The target is a GAF domain-containing protein from Mycobacterium asiaticum. Its site centers on a short helix carrying leucines, an aspartate and an arginine, with strands and loops alongside.

The target sequence is: MTDLPGVYRAPMRSRSDAVDSRGTLDRALLLGLCGFGQLVDKAGAVDRLERRVARFADVADGSFVWTRDPDGLYWLGRIAGPYFFDDDDDAVAVDLVHVRHCEWRSEPLLEPGVPAAVVATFRRGGRNFQQTHHPSVSQETQRIWDL

The binder is a nanobody, which starts as: QVQLQESGGGLVQAGGSLRLSCAASGNISSIAVMGWYRQAPGKERELVASIWLTGFTKYADSVKGRFTISRDNAKNTVYLQMNSLKPEDTAVYYCAAVSKNTSYPRLSLPESYQYWGQGTQVTVSS

A model of the two together, with the target as the first chain:
Amino acid sequence: MTDLPGVYRAPMRSRSDAVDSRGTLDRALLLGLCGFGQLVDKAGAVDRLERRVARFADVADGSFVWTRDPDGLYWLGRIAGPYFFDDDDDAVAVDLVHVRHCEWRSEPLLEPGVPAAVVATFRRGGRNFQQTHHPSVSQETQRIWDL
Amino acid sequence: QVQLQESGGGLVQAGGSLRLSCAASGNISSIAVMGWYRQAPGKERELVASIWLTGFTKYADSVKGRFTISRDNAKNTVYLQMNSLKPEDTAVYYCAAVSKNTSYPRLSLPESYQYWGQGTQVTVSS
């Protein structure tokens, strides 16, 4: 029996309110990336960021990634390469610098077509890249990917 | 594979307004960025405005506050509303598009754009 890939959420929203979250997401979708930023919203958060980077770098190739755009549409992608730090001025401007290549489906999905566990994790909010651990989410995501 | 067709150019007096349209056809689901470039006689083609897949917009400093880019997804059409036009806005305006890909384009540079329209003339008389 082949293990199904893990499923992650990537909000791709900077912790800085000065950064336009549409710009972050659109860079990711244009260049085939997923990840997160380097800006922190409180002192002492740098060590937590370094640990998040390490865990992100260890995510298996082929893992699924969900993101939600500001219009409420969901995008499904699949991690397709190793971690790198992107120091391009355009990457820094949208705070998308801790990245991996990601193959995004060409069309977004409306919420009713998205696994309920994924919808729930985005409804809770937050800005962290996180695994979604619901028992059926990998199978549901794989079915959507294969469409 | 993607065809772009501009319309809406013309002659207008300084202070006036025009609305440019760019209709896209063909394999449009692959497009990630659409935008407008302009080229005045003797000058290089420059970015005017772009609109990205989820609605992020960018503008040249020279047009901020005067020009607005928008999109009608039902018609696969991008618009450039140009208000408070000045003689220095006189140029041929080109619609351009970039498809989704894994390459690392510098989208301020025209060579990063894969599809171009034939251009529409905008002339602003003083």

Residues are numbered sequentially along each chain, not by an antibody scheme. At the start, the nanobody's CDR2 loop sits against target R22, D26 and their neighbors, while all three CDRs touch target L30. Every structure and outcome here comes from computation, not from an experiment. Each design is compared with its parent, the best design up to that point.

What does W52F do to CDR2? Binder W52 lies against D26 and L30 on the target helix. Computed binding drops sharply, and the tryptophan stays. The design cannot be placed reliably on the target, so its contacts are unknown, but the smaller ring may cover too little of the helix.

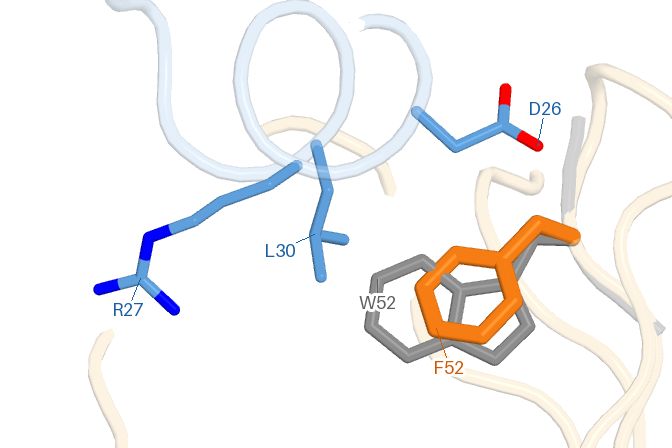
W52F is overlaid on the parent's pose by target D26, R27 and L30, with the old side chain gray, the new one orange and target residues blue. In every panel, a dashed line is a polar contact in that particular model; the description keeps to bonds found in a majority of the models.

How about S99L, in CDR3? Binder S99 only grazes target L30. The leucine is predicted to weaken binding and is not kept. No dependable bound structure emerges, and with so little direct contact to lose, the cost may lie in the shape of the loop.

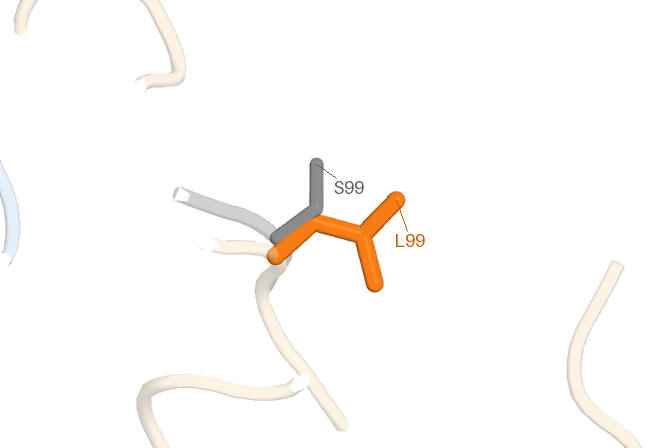
S99L is shown with no target residue close enough to draw.

What happens when K100Q and N101V are made together? Binder K100 hydrogen-bonds to the backbone of target S106, and binder N101 pairs backbone to backbone with target L30. The design is predicted to bind much more weakly, and both edits are dropped. Its placement is uncertain. A branched valine could disturb the backbone pairing, although either edit might be responsible.

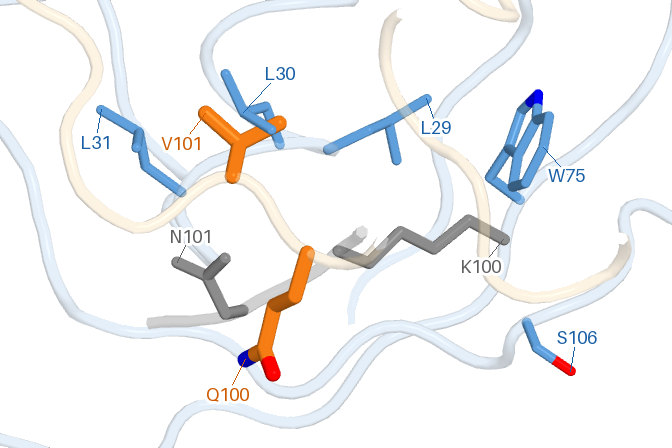
K100Q and N101V are overlaid on the parent's pose by target L29, L30, L31, W75 and S106.

And K100I on its own? It replaces the lysine that reaches the backbone of target S106 with a branched hydrocarbon. Computed binding goes up by a large margin, and this design becomes the parent.

Binder I100 now rests against target L29 and W104. In CDR1, S29 takes over the hydrogen bond to the backbone of target S106, and binder S30 settles against that same residue. Binder T54 trades its backbone hydrogen bond to target R22 for packing, while binder V33 and F56 lose touch with target L30 and D20, respectively. The likely explanation is that the leucine and tryptophan form a nonpolar patch better suited to isoleucine than to a charged or polar side chain.

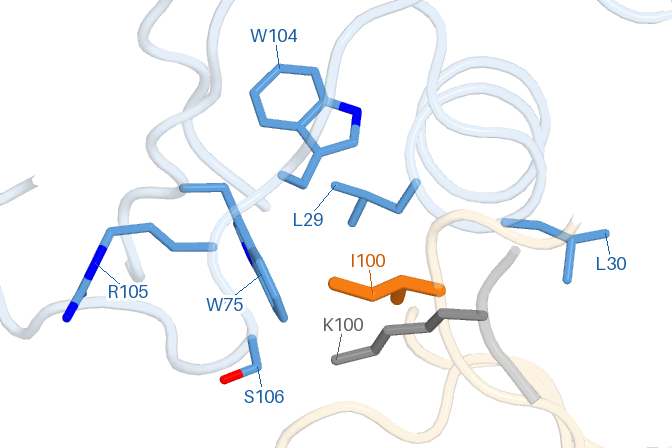
K100I is shown with target L29, L30, W75, W104, R105 and S106.

How does this parent respond to S99T with L107F? Both binder positions are near target L30, which S99 brushes and L107 packs against. The pair is predicted to weaken binding greatly, so neither is carried forward. There is no trustworthy pose to inspect. Both edits add bulk, which may crowd CDR3 around the target leucine.

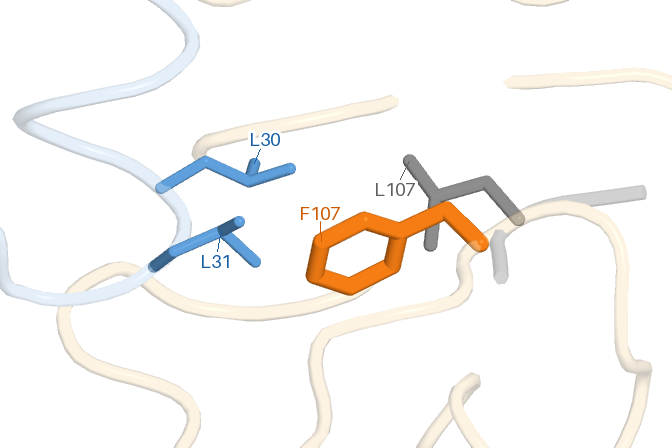
L107F is shown with target L30 and L31.

What about T54N together with V98I? Binder T54 touches target R22, L25, D26 and P70, and hydrogen-bonds to D26 through both backbone and side chain. Binder V98 leans on target L30. Computed binding falls steeply, and the parent stands. The design finds no clear docking position. Asparagine may fit the threonine's niche poorly, or isoleucine may be too large, but this pair cannot separate the two.

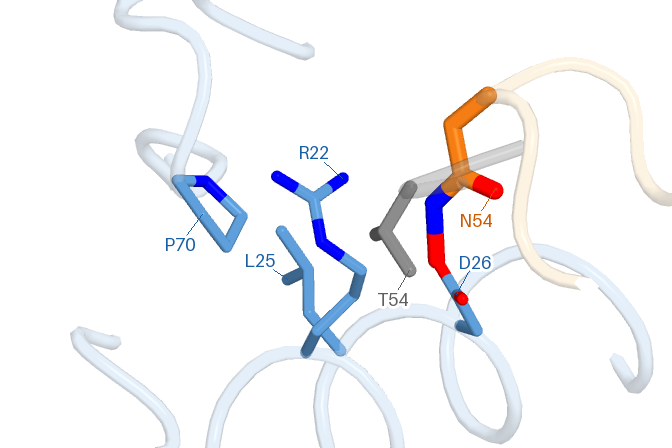
T54N is shown with target R22, L25, D26 and P70.

What follows from combining I100K and P105V? Binder I100 covers target L29 and W104, and binder P105 sits on target L31. This design is predicted to bind far more weakly and is set aside. The lysine again bonds to the backbone of target S106, CDR1 lets go of that residue, and binder V105 hardly reaches target L31. Undoing the earlier gain probably explains much of the loss, though removing the proline may add to it.

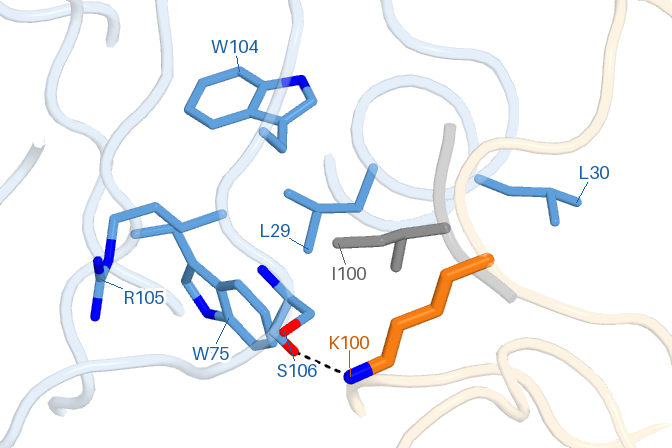
I100K is shown with target L29, L30, W75, W104, R105 and S106.

How does S99L behave with I100 next door? Binder S99 still makes only glancing contact with target L30. Computed binding goes down a long way, so the serine remains. Leucine gets no better purchase on target L30, and the other changes are gains, such as binder V33 meeting target L30 and binder F56 meeting target G23. The contacts do not explain the loss, but two losses with leucine suggest that the loop prefers a small residue here.

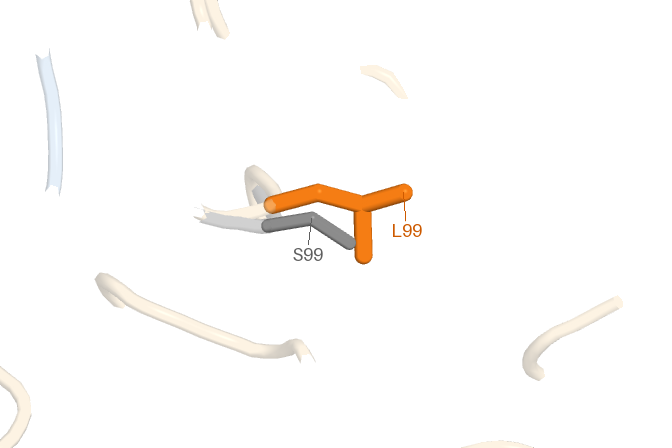
S99L is shown without target residues, as none is near enough to draw.

What if two CDR3 side chains are trimmed, with V98A and T102S? Both old residues press on target L30, and binder T102 also shares a backbone hydrogen bond with it. The result is predicted to bind much more weakly and is not kept. Binder S102 preserves the threonine's contacts, but A98 scarcely reaches the leucine. CDR1 leaves target S106 and binder L53 leaves target L29, though binder V33 and F56 gain contacts. Lost packing at position 98 is a plausible cause, but it is not isolated here.

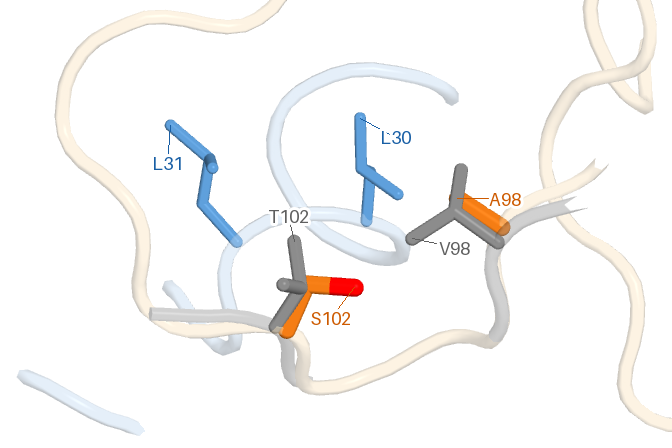
V98A and T102S are shown with target L30 and L31.

What does V98I do alone? It adds one carbon to the binder valine resting on target L30. Even this is predicted to weaken binding severely, and valine stays. The isoleucine still touches target L30, but CDR1 loses target S106 and binder T54 loses target P70, while other contacts form along the helix. The extra bulk may shift how the whole nanobody sits. This edit could also be enough to explain the loss when it is paired with T54N.

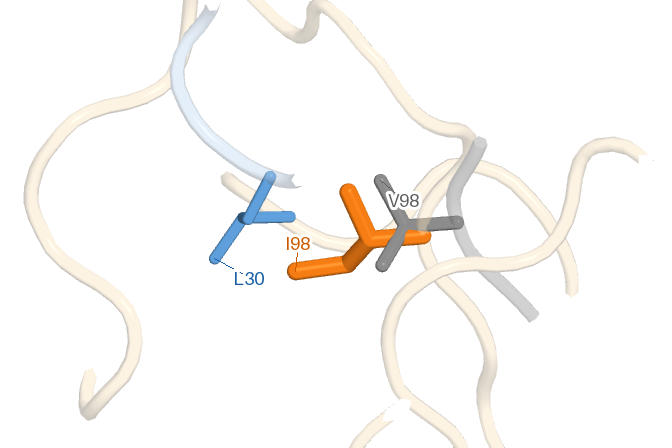
V98I is shown with target L30.

How does CDR2 fare with W52F and F56R together? Binder W52 spans target D26 and L30, whereas binder F56 now only skims D26. The design is predicted to bind more tightly, and both edits join I100 in the new parent.

Binder F52 keeps the contact with target D26 but gives up L30. Binder R56 lies along target R22 and G23 and forms a salt bridge with target D26. That charge pairing is an appealing explanation, especially as W52F alone is so costly in the starting design. However, the parents differ and F56R is not tested alone, so the credit belongs to the pair.

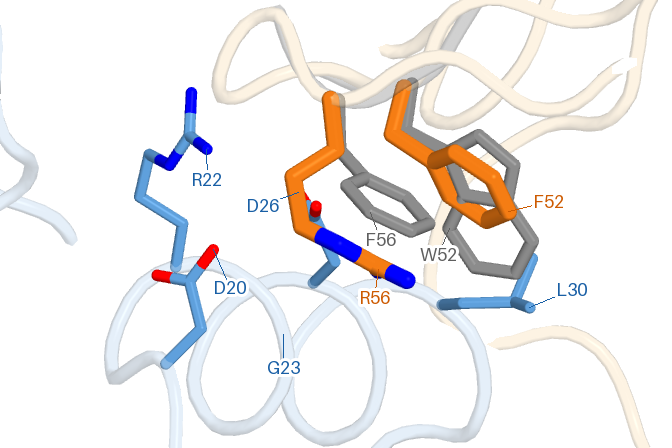
W52F and F56R are shown with target D20, R22, G23, D26 and L30.

What is the effect of Y104R with P105W? Binder Y104 makes faint contact with target L31, and binder P105 packs against it. Computed binding is essentially unchanged, so the parent is retained. The arginine finds no lasting partner, and the tryptophan reaches target L30 as binder L107 loses it. One nonpolar contact may simply be standing in for another.

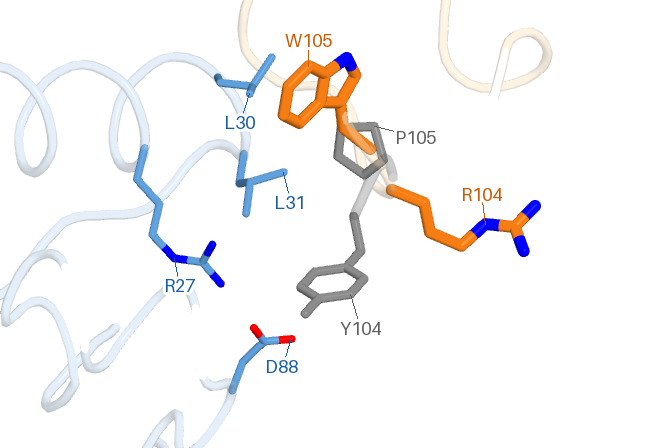
Y104R and P105W are shown with target R27, L30, L31 and D88.

What happens with F52L? The ring of binder F52 lies against target D26. Swapping it for leucine sends computed binding far down, and phenylalanine is kept. The bound arrangement is too uncertain to read. A flat aromatic face may be needed here, either to cover the helix or to support CDR2.

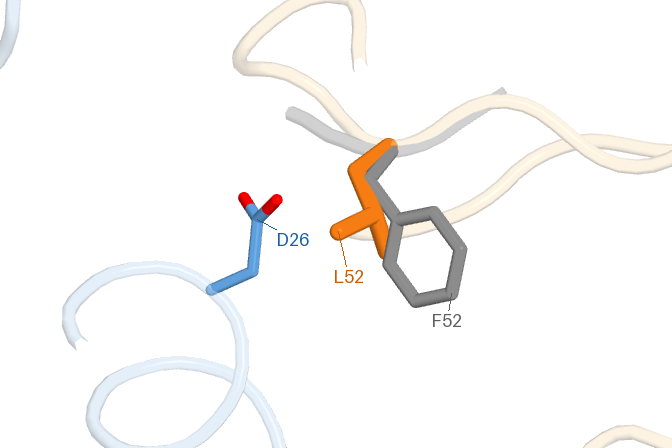
F52L is overlaid on the parent's pose by target D26.

How does N101R play out? In this parent, binder N101 makes backbone hydrogen bonds with target L29 and L30, touches target E103 and W104, and hydrogen-bonds to the backbone of W104. Arginine is predicted to weaken binding greatly and is rejected. No reliable pose results. Despite the nearby glutamate, a long charged side chain probably cannot reproduce the close fit of asparagine against the target backbone.

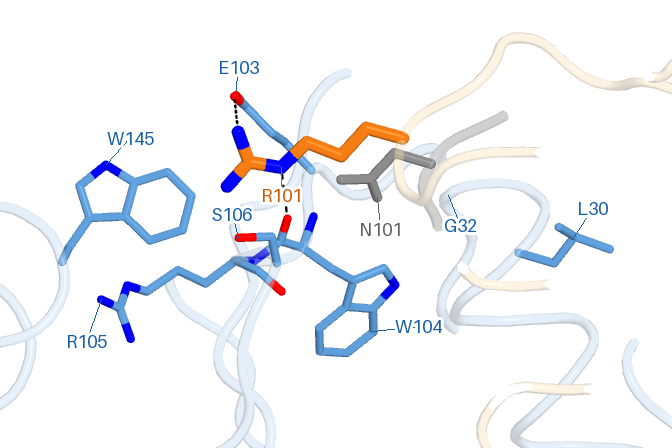
N101R is shown with target L30, G32, E103, W104, R105, S106 and W145.

What about the nonpolar pair I100M and N101L? Binder I100 contacts target L29 and W104, while binder N101 bonds to the backbone of both and of target L30. Computed binding is much lower, and the parent holds. The design has no settled position on the target. Leucine cannot make asparagine's side-chain hydrogen bond, and methionine is more flexible than isoleucine, so either could contribute.

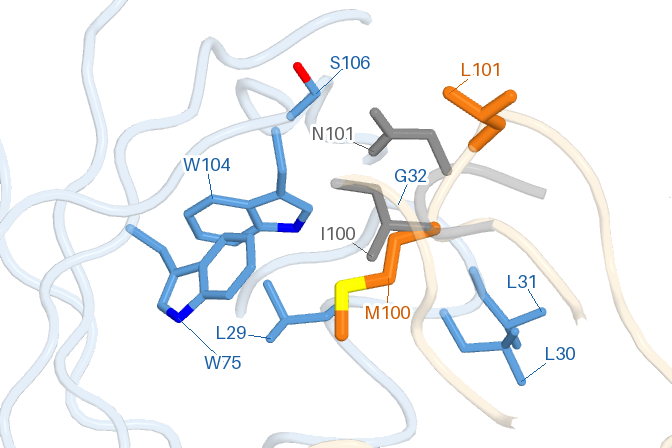
I100M and N101L are overlaid on the parent's pose by target L29, L30, L31, G32, W75, W104 and S106.

What does T54I change? Binder T54 nestles among target R22, L25, D26 and P70, with its hydroxyl bonded to D26. The design is predicted to bind more weakly, so threonine stays. Isoleucine keeps the packing and adds target L29, and CDR2 gains backbone hydrogen bonds to target R22 and D26. But the hydroxyl bond is gone, binder L53 leaves target L29, and binder R56 loses both its salt bridge and its contact with target R22. The side-chain interactions with the aspartate seem to be worth more than what replaces them.

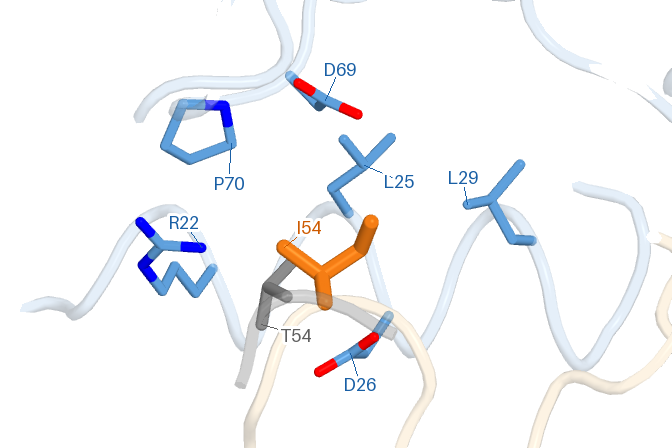
T54I is shown with target R22, L25, D26, L29, D69 and P70.

How do S30E and S99W work in combination? Binder S30 rests on target S106, and binder S99 lightly touches target L30. Computed binding goes down heavily, and neither edit is adopted. The complex is too uncertain to give contacts. A bulky tryptophan fits the pattern of losses at position 99, though the new charge in CDR1 may also matter.

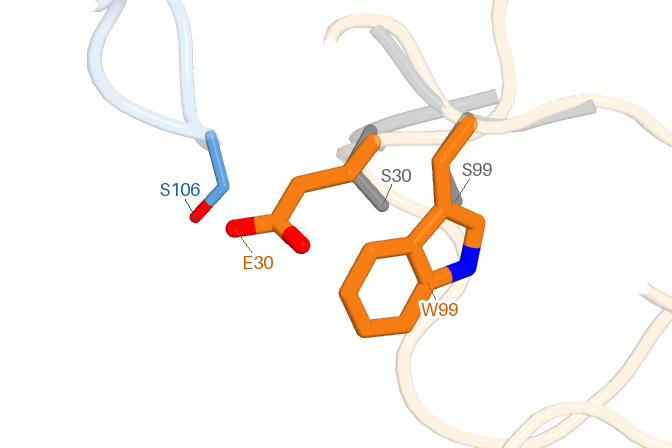
S30E and S99W are overlaid on the parent's pose by target S106.

The best design overall carries W52F, F56R and K100I, and is predicted to bind far more tightly than the starting nanobody.

Its sequence is: QVQLQESGGGLVQAGGSLRLSCAASGNISSIAVMGWYRQAPGKERELVASIFLTGRTKYADSVKGRFTISRDNAKNTVYLQMNSLKPEDTAVYYCAAVSINTSYPRLSLPESYQYWGQGTQVTVSS

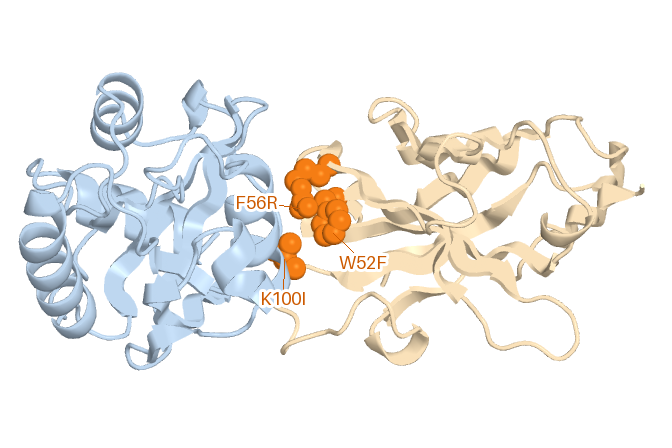
The final complex is shown with the target pale blue, the binder pale orange and the side chains changed by W52F, F56R and K100I as orange spheres.

The predictions favor a binder that covers the target's leucines with nonpolar side chains and offers polar partners to its aspartate. The clearest gain is isoleucine at binder position 100, against target L29 and W104. Beside it, they favor asparagine at 101 for its hydrogen bonds to the target backbone, and valine at 98 on target L30. Around target D26, the preferred binder set is an aromatic ring at 52, threonine at 54 and a salt-bridging arginine at 56, with phenylalanine at 52 favored only in the company of R56 and I100.

The predictions argue against enlarging binder positions 98 and 99, returning lysine to 100, replacing the asparagine at 101, or removing the ring at 52 or the hydroxyl at 54. Binder positions 104 and 105 accept one pair of large substitutions without benefit. On this target, added bulk and extra contacts are not enough to raise computed binding, which seems to depend on matching each side chain to the patch it faces.